# Minibinder design against a Paracoccaceae cupin domain-containing protein

Target, a cupin domain-containing protein from Paracoccaceae: MSAVNRWVLGELMAGISDLRTIANVSTAQFEPMQIKGAVCDDVWWFNISFDEVSGRGSYLMIMAPGSFSAPHRHLGMEEFYVLDGEMVDFDGTIYGTGDFVSLKAGSQHQSTSPSGCKLIVTHHGKIRNLQPEEWDQAIDH

Starting binder: MSLKKILKAYALAERLFKRIVKKKEENGVTLSPEVQSPLRDKIVRRNLFFFALADDDDDDDYRGV

Here is the predicted structure of the unmutated complex.
């Protein structure tokens, strides 16, 4: 076995423990969500695999009672599973514990959690926050 | 943010607030004025904050649902 093969094999032999992240909604150490350095006091998250550069990956999320998301457009598919609690979308649709929600690219919405919720969220692309004029045109559709 | 955008943000917050109250009433929950007032205030403040971020030319990604 050549020295080159040994070095390559060492690099390729990174074990599963180096390539694995485990998240448990009951024990995860959630951090406050930040938007442009501003700390949100009512939304928390724990990263699993979300990459800010690509806008792809998964994280755990806690929405405190009465918290809101920004009006936004999904540039890629977004999916989430409601682990606990409820979320209400701008059109009145209620997502409850056990619901899996799939939102196609191009969808635009704003949601809230009046009683609070816990989610697992997966992004397949970035989101874009909407300006008031954009949301005004979209809010009834 | 310009005054025009601020006024539109208020109008949008009021529309969202009314939908939430209506949905609660359809589900048998009548919100008291003591619950409604803080809810409306939070929606207004949150929307103004979010719209100010969207008005920024910096293309920051936002995590959310």
């Amino acid at each position: 076995m050549s020295a080159v093969n040994r070095w390559v094999l060492g690099e390729l032999m990174a074990g599963i423990s180096d390539l694995r992240t485990i998240a448990n909604v009951s024990t995860a150490q959630f951090e406050p969500m930040q938007i442009k350095g501003a700390v949100c006091d009512d939304v928390w998250w724990f990263n699993i695999s979300f990459d800010e550069v690509s806008g792809r990956g998964s994280y755990l999320m806690i929405m405190a009672p009465g918290s809101f998301s920004a009006p936004h457009r999904h540039l890629g598919m977004e999916e989430f599973y409601v682990l606990d609690g409820e979320m209400v979308d701008f059109d009145g649709t209620i997502y409850g514990t056990g619901d899996f929600v799939s939102l196609k690219a191009g969808s635009q919405h704003q949601s809230t959690s009046p009683s609070g919720c816990k989610l697992i969220v997966t992004h397949h692309g970035k989101i874009r926050n909407l300006q008031p004029e954009e949301w005004d045109q979209a809010i009834d559709h | 943010m310009s005054l025009k955008k601020i006024l539109k943000a208020y109008a949008l917050a009021e529309r969202l607030f009314k939908r939430i109250v209506k949905k609660k009433e359809e589900n048998g929950v009548t919100l008291s004025p003591e619950v409604q007032s803080p809810l409306r205030d939070k929606i207004v403040r949150r929307n103004l904050f979010f719209f100010a971020l969207a008005d920024d030319d910096d293309d920051d990604d936002y995590r959310g649902v």

All structures and binding effects here were predicted by computation, and none was measured experimentally.

## Charged positions across the binder

Round 1 tried K23→L/K42→F/R63→N and ranked worse than its parent, the best design so far. Binder K23 had rested on target G92 and I94, K42 had formed a salt bridge with target D42, and R63 had lain against target M33, W45, F50 and Y59. The variant could not be placed reliably, so the cause remained unclear.

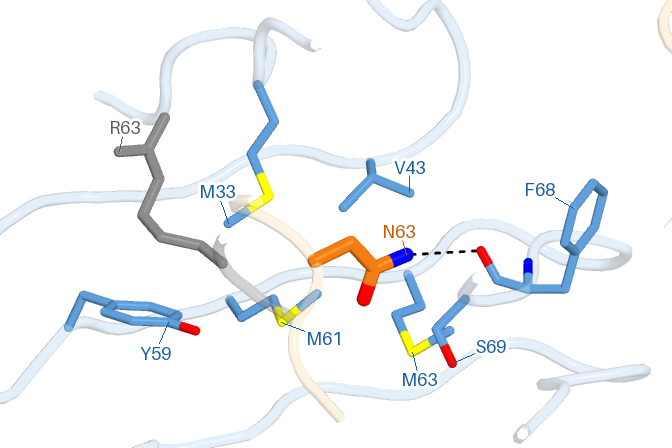
R63→N near target M33, Y59 and F68, with the old side chain gray, the new one orange and target residues blue. Dashes in these pictures mark polar contacts in a single prediction; a bond that most other predictions lack is treated as absent in the text.

With K42→S/R46→N/L53→K in round 2, predicted affinity was about unchanged, and the parent stayed. These helix 2 changes removed the salt bridges to target D41 and D42 and loosened the hold on target I35 and K36, although N46 still met target F68. Those exposed ion pairs may have been worth little, since water competes for them.

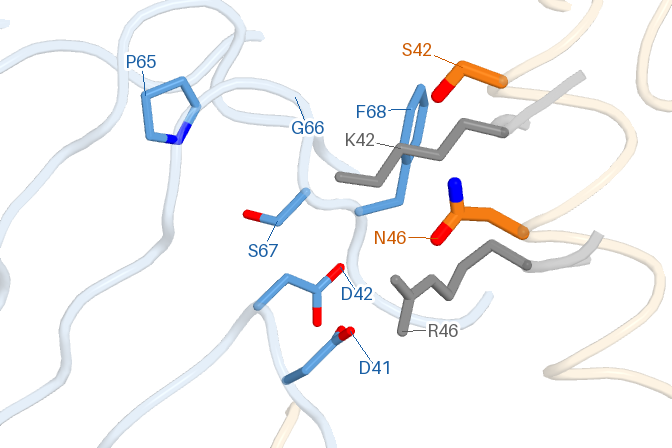
K42→S and R46→N beside target D41, D42 and F68.

Round 3 made the single change R15→K, which ranked better and became the parent. In helix 1, the arginine had paired with target D136 and D140 and touched I139, whereas the lysine only grazed target F90. The contacts did not explain the gain.

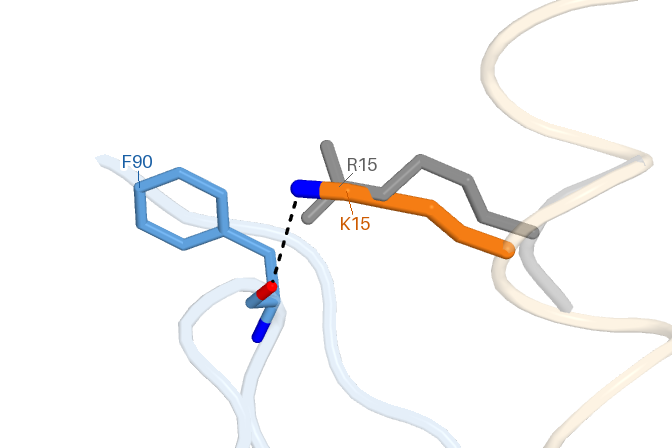
R15→K near target F90, with the old binder laid onto the new pose.

## The helix faces toward target F68 and N129

I43→T/A54→D/D61→G, in round 4, was predicted to weaken binding greatly and was dropped. Binder I43 had leaned on target F68, A54 on target N129, and D61 on target K36. No trustworthy pose emerged. Putting polar groups at two nonpolar contacts may have hurt, as may the added flexibility of glycine.

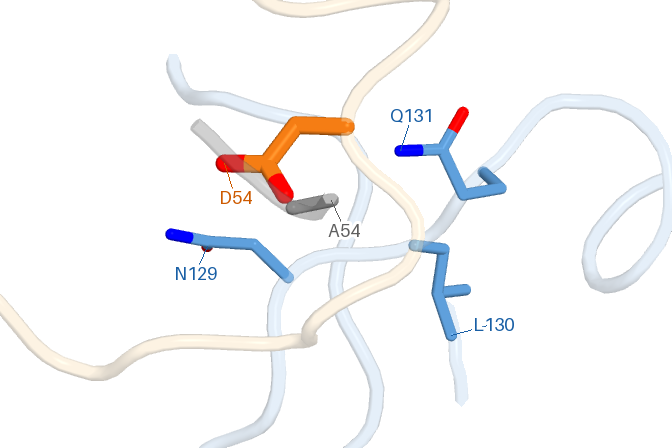
A54→D near target N129, L130 and Q131, with the variant laid onto the earlier design's pose.

Round 5 introduced L16→F/A54→F, and predicted affinity was higher. Binder L16 had reached target F68 and T112, and F16 extended this to D89, F90, Q110 and S111. At the end of helix 2, F54 kept the alanine's contact with target N129, added I35, K36 and A70, and hydrogen-bonded through its backbone to Q131. Both rings plausibly filled spare room, and both were carried forward.

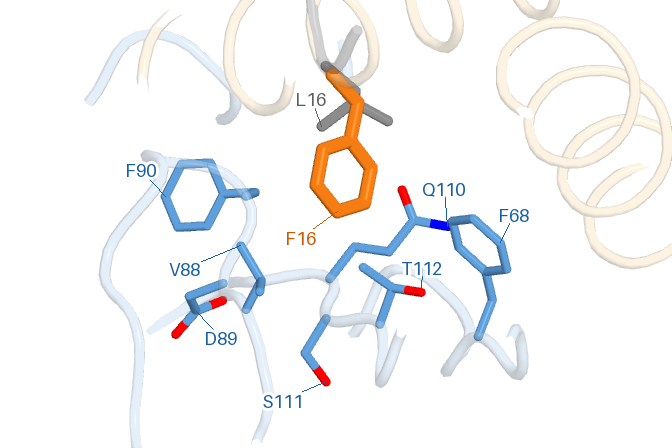
L16→F among target F68, F90, Q110 and T112, with the old binder laid onto the new pose.

In round 6, K5→Q/K18→R/K23→R ranked worse and was set aside. Binder Q5 only skimmed target P132, where the lysine had rested. Position 18 stayed clear of the target, and R23 kept the contacts with target G92 and I94. Elsewhere, binder R19 lost its salt bridge to target D140, but nothing singled out one change as the cause.

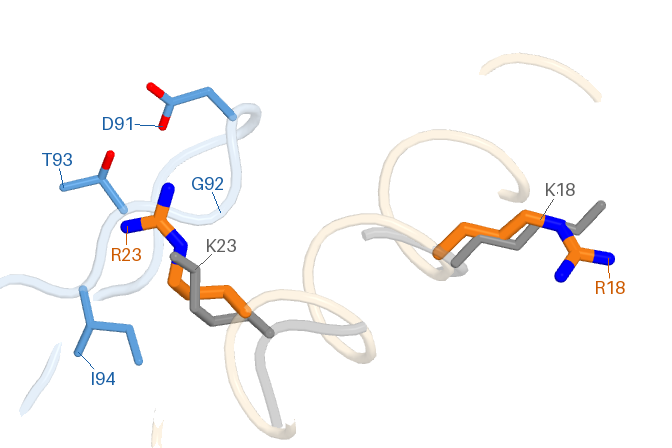
K23→R and K18→R, shown with target D91, G92, T93 and I94.

Round 7 combined N47→Y/F51→L/F54→L and ranked far below the parent. Binder N47 had hydrogen-bonded to target Q110, F51 had covered target P71, Q131 and P132, and F54 had spanned target I35, K36, A70 and N129. With no dependable pose, I could only infer that shrinking both rings, crowding the polar site, or both had spoiled the fit.

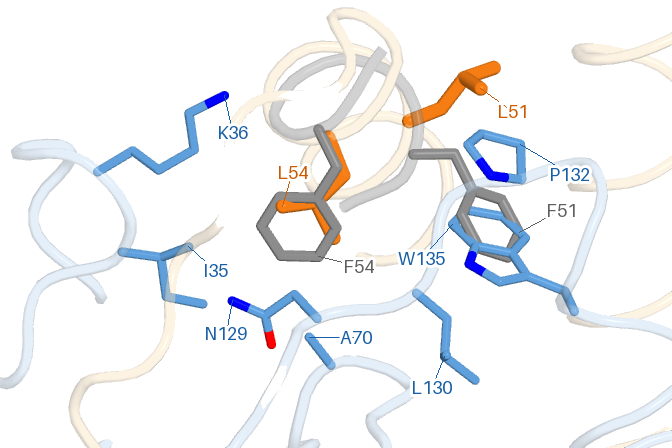
F54→L and F51→L near target I35, A70, N129 and P132.

For K42→I/R46→K/F51→L in round 8, predicted affinity was lower, and the parent was retained. Binder I42 still touched target F68 but not G66, and K46 preserved the salt bridge to target D42. L51 met target P132 and W135 instead of covering P71 and Q131, while binder K8 and L12 slipped off target P132. Leucine at 51 had now featured in two setbacks, suggesting a preference for the flat ring, though it was never tested alone.

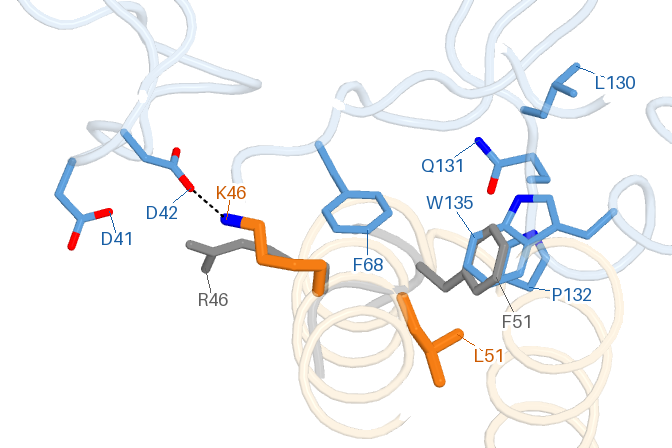
F51→L and R46→K with target D42, F68, P132 and W135.

## Helix 1 and the C-terminal tail

Round 9, L12→R/R19→F, gave much lower predicted affinity and was discarded. Binder L12 had nestled among target P132, W135, D136 and I139, while R19 had bonded to the target's I139 backbone and D140 side chain. The variant's pose was uncertain. A charge in leucine's largely greasy site could have been costly, as could a ring unable to make arginine's polar bonds.

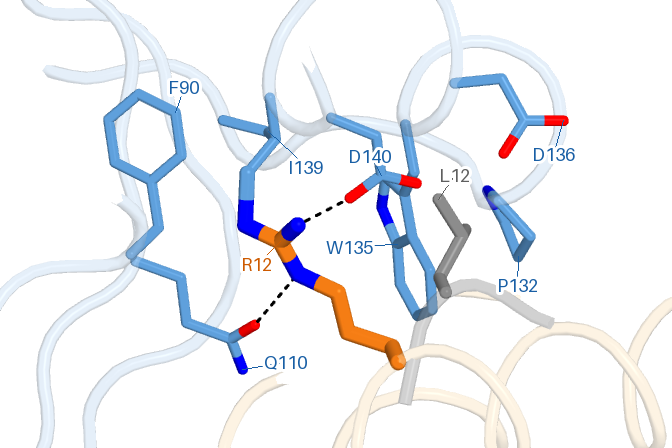
L12→R near target P132, W135, D136 and I139.

K5→Y/G64→M ranked far worse in round 10 and went no further. Binder Y5 touched target P132 just as the lysine had. In the tail, G64 had made a backbone hydrogen bond to target Y59, whereas M64 lacked it and pressed against target S69, A70, H72 and I127. Despite those new contacts, the tail may have needed glycine's small size or backbone freedom.

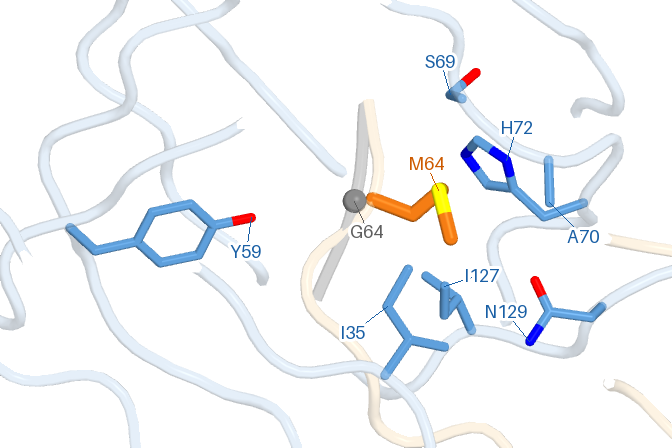
G64→M among target Y59, S69, A70, H72 and I127.

Round 11 tested F50→H/R63→I, which was predicted to weaken binding and was not kept. Binder F50 had covered target F68, S69 and A70, but the more polar histidine reached only A70. I63 stayed against target M33, W45 and Y59, yet lost the arginine's contact with target F50 and its salt bridge to target E52. Either loss could have mattered.

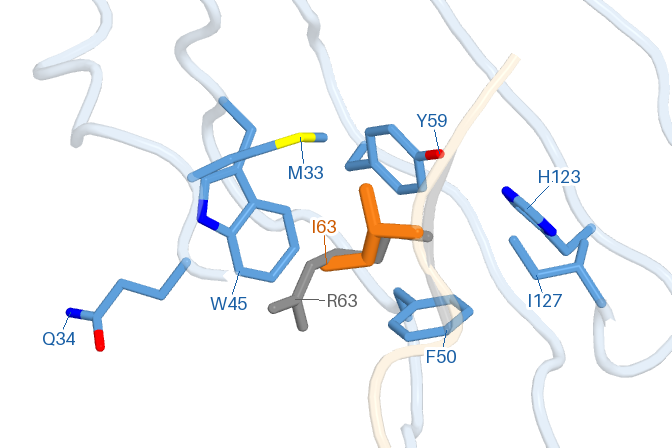
R63→I beside target M33, W45, F50 and Y59.

The parent also stayed after round 12, where K15→S/R46→K ranked worse. Binder K15, by then modelled against target I139 and paired with D140, gave way to a serine with no lasting contact. Binder L12 and R19 also lost links to those target residues. Since K46 still met target D42 and F68, the short serine looked the likelier cause.

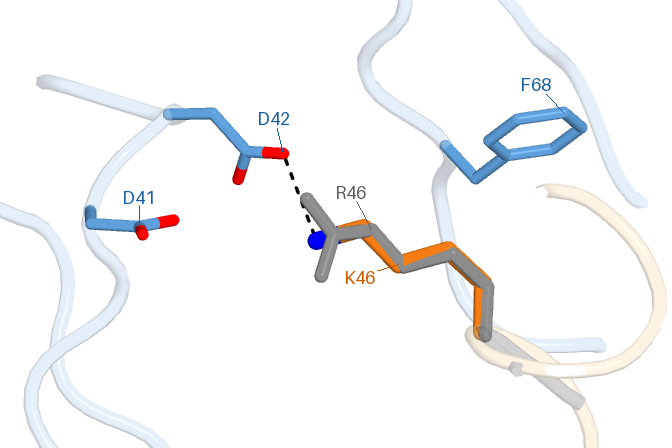
R46→K beside target D41, D42 and F68.

Round 13 brought R19→N/K23→R/K42→R and was predicted to strengthen binding, making it the new parent. Binder N19 stayed on target D91 and exchanged the bonds to I139 and D140 for a hydrogen bond to the F90 backbone. R23 remained on target G92 and I94, and R42 on target F68. Binder L12 and K15 also picked up target F90, so a reseating of helix 1 may have helped.

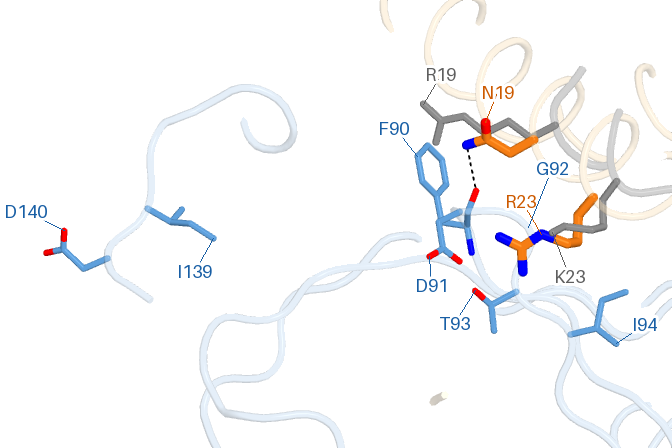
R19→N and K23→R near target F90, D91, G92, I94 and D140.

## The end of helix 2 and the loop beyond

In round 14, R42→Y/L53→Y ranked below the parent and was dropped. Binder Y42 kept target F68 and added a hydrogen bond to the G66 backbone. Y53 kept the leucine's contact with target I35 and added hydrogen bonds to I35 and K36. These gains did not explain the outcome, though binder L12 lost target P71 and F90, perhaps offsetting them.

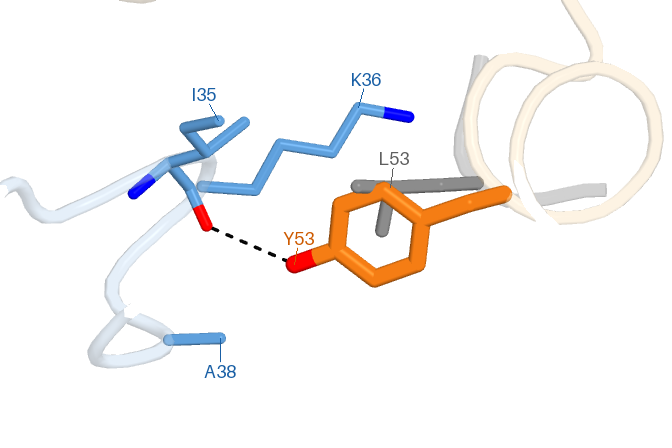
L53→Y beside target I35, K36 and A38.

Predicted affinity was higher with T30→D/D55→E/D58→P in round 15, and all three were adopted. Binder position 30 remained out of contact, while the longer E55 settled against target Q131. Where D58 had merely brushed target K36, P58 lay on target R128 and made backbone hydrogen bonds with N129. Binder D57 also took over a salt bridge to target K36 from D56. Proline restricts the backbone and may have held the loop in a useful shape.

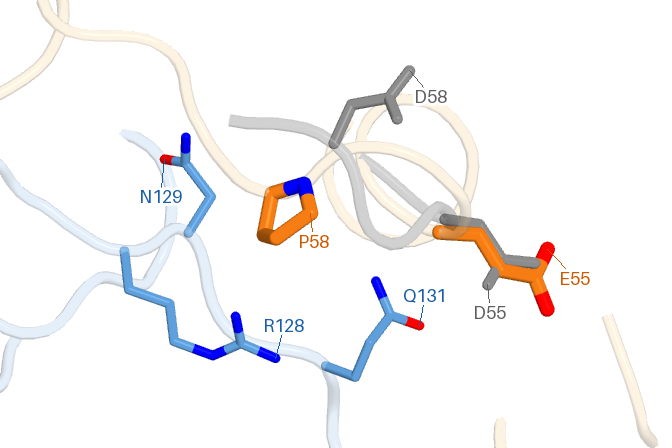
D58→P and D55→E near target R128, N129 and Q131, with the old binder laid onto the new pose.

Round 16 tried L53→A/R63→W/V65→L and ranked about level with the parent, which was kept. Binder A53 hardly reached the leucine's partners, target I35 and K36. Position 63, touching only target I35 in this parent, met M33, V43 and S69 as tryptophan. L65 stayed in valine's pocket of target M61, L119 and V121, trading M87 for F80. The changes were either individually tolerated or cancelled out.

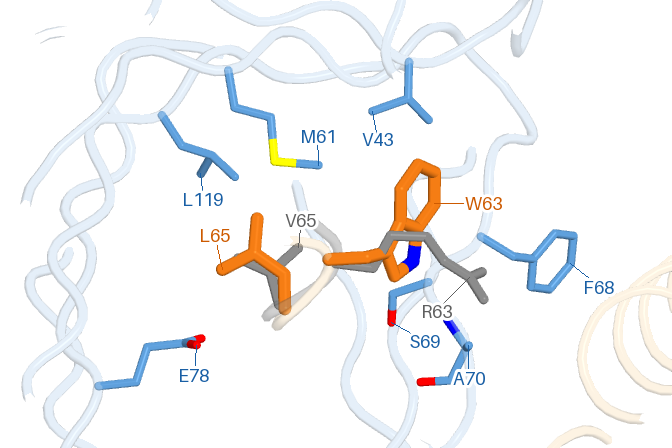
V65→L and R63→W among target V43, M61, S69 and L119.

## The target F90 and P132 region

F16→V/E55→L, in round 17, was predicted to weaken binding sharply and was rejected. Of the broad surface under binder F16, valine retained only target F90, losing F68, D89, Q110, S111 and T112. L55 made weaker contact with target Q131 than the glutamate had, and binder F50 left target F68. The missing ring was the likelier cause, consistent with round 5.

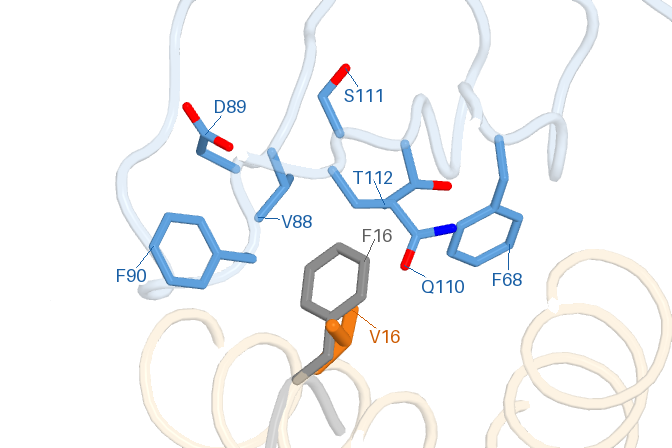
F16→V among target F68, F90, Q110 and T112.

Round 18 applied K5→Q/L12→I/R46→K, which ranked better and was kept. Binder Q5 touched target P132 and replaced the salt bridge to E133 with a hydrogen bond. I12 held on to target W135 and swapped P132 for F90, while binder K8 gained target P132 and I139. K46 preserved the contacts with target D42 and F68. Q5 and K46 had both appeared in poorer variants, so either I12 or the new context may have made the difference.

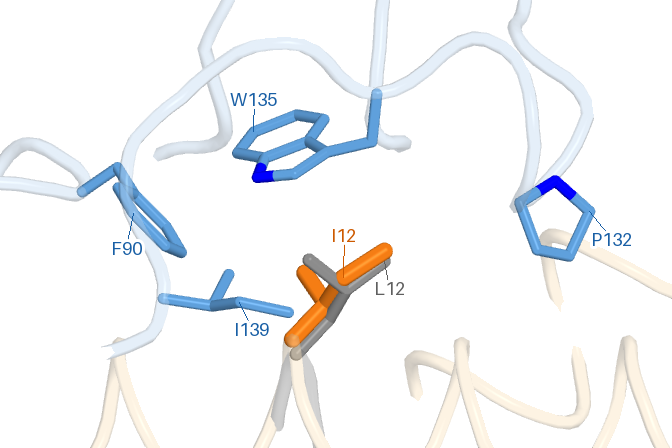
L12→I among target F90, P132, W135 and I139.

## What the target wants from a binder

The best design came from round 18 and ranked far above the start, with a confidently predicted interface: MSLKQILKAYAIAEKFFKNIVKRKEENGVDLSPEVQSPLRDRIVRKNLFFFALFEDDPDDDYRGV

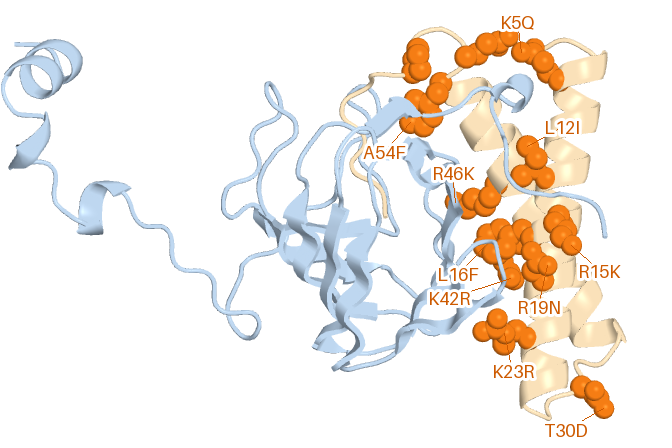
The whole final complex, with the target pale blue, the binder pale orange and side chains that differ from the start as orange spheres.

Most changes came in groups, so individual preferences are inferences. The predictions favor phenylalanine at binder position 16 over target F68, F90 and Q110–T112, at 50 and 51 around target P71, and at 54 between target I35 and N129. They also favor aliphatic residues at binder 12, by target W135, and 43, by target F68.

Among polar contacts, they favor binder K15 near target F90 and I139, N19 at the target's F90 backbone, and N47 at target Q110. Binder 42 and 46 appear more forgiving. In the loop and tail, they favor P58 beside target N129, a long side chain at 63, glycine at 64, and valine or leucine at 65 in the target's M61, L119 and V121 pocket.

The predictions argue against shrinking the aromatic anchors, putting charge at binder 12 or 54, cutting 15 down to serine, or adding bulk at 64. Extra salt bridges and hydrogen bonds were not in themselves a guide to higher predicted affinity.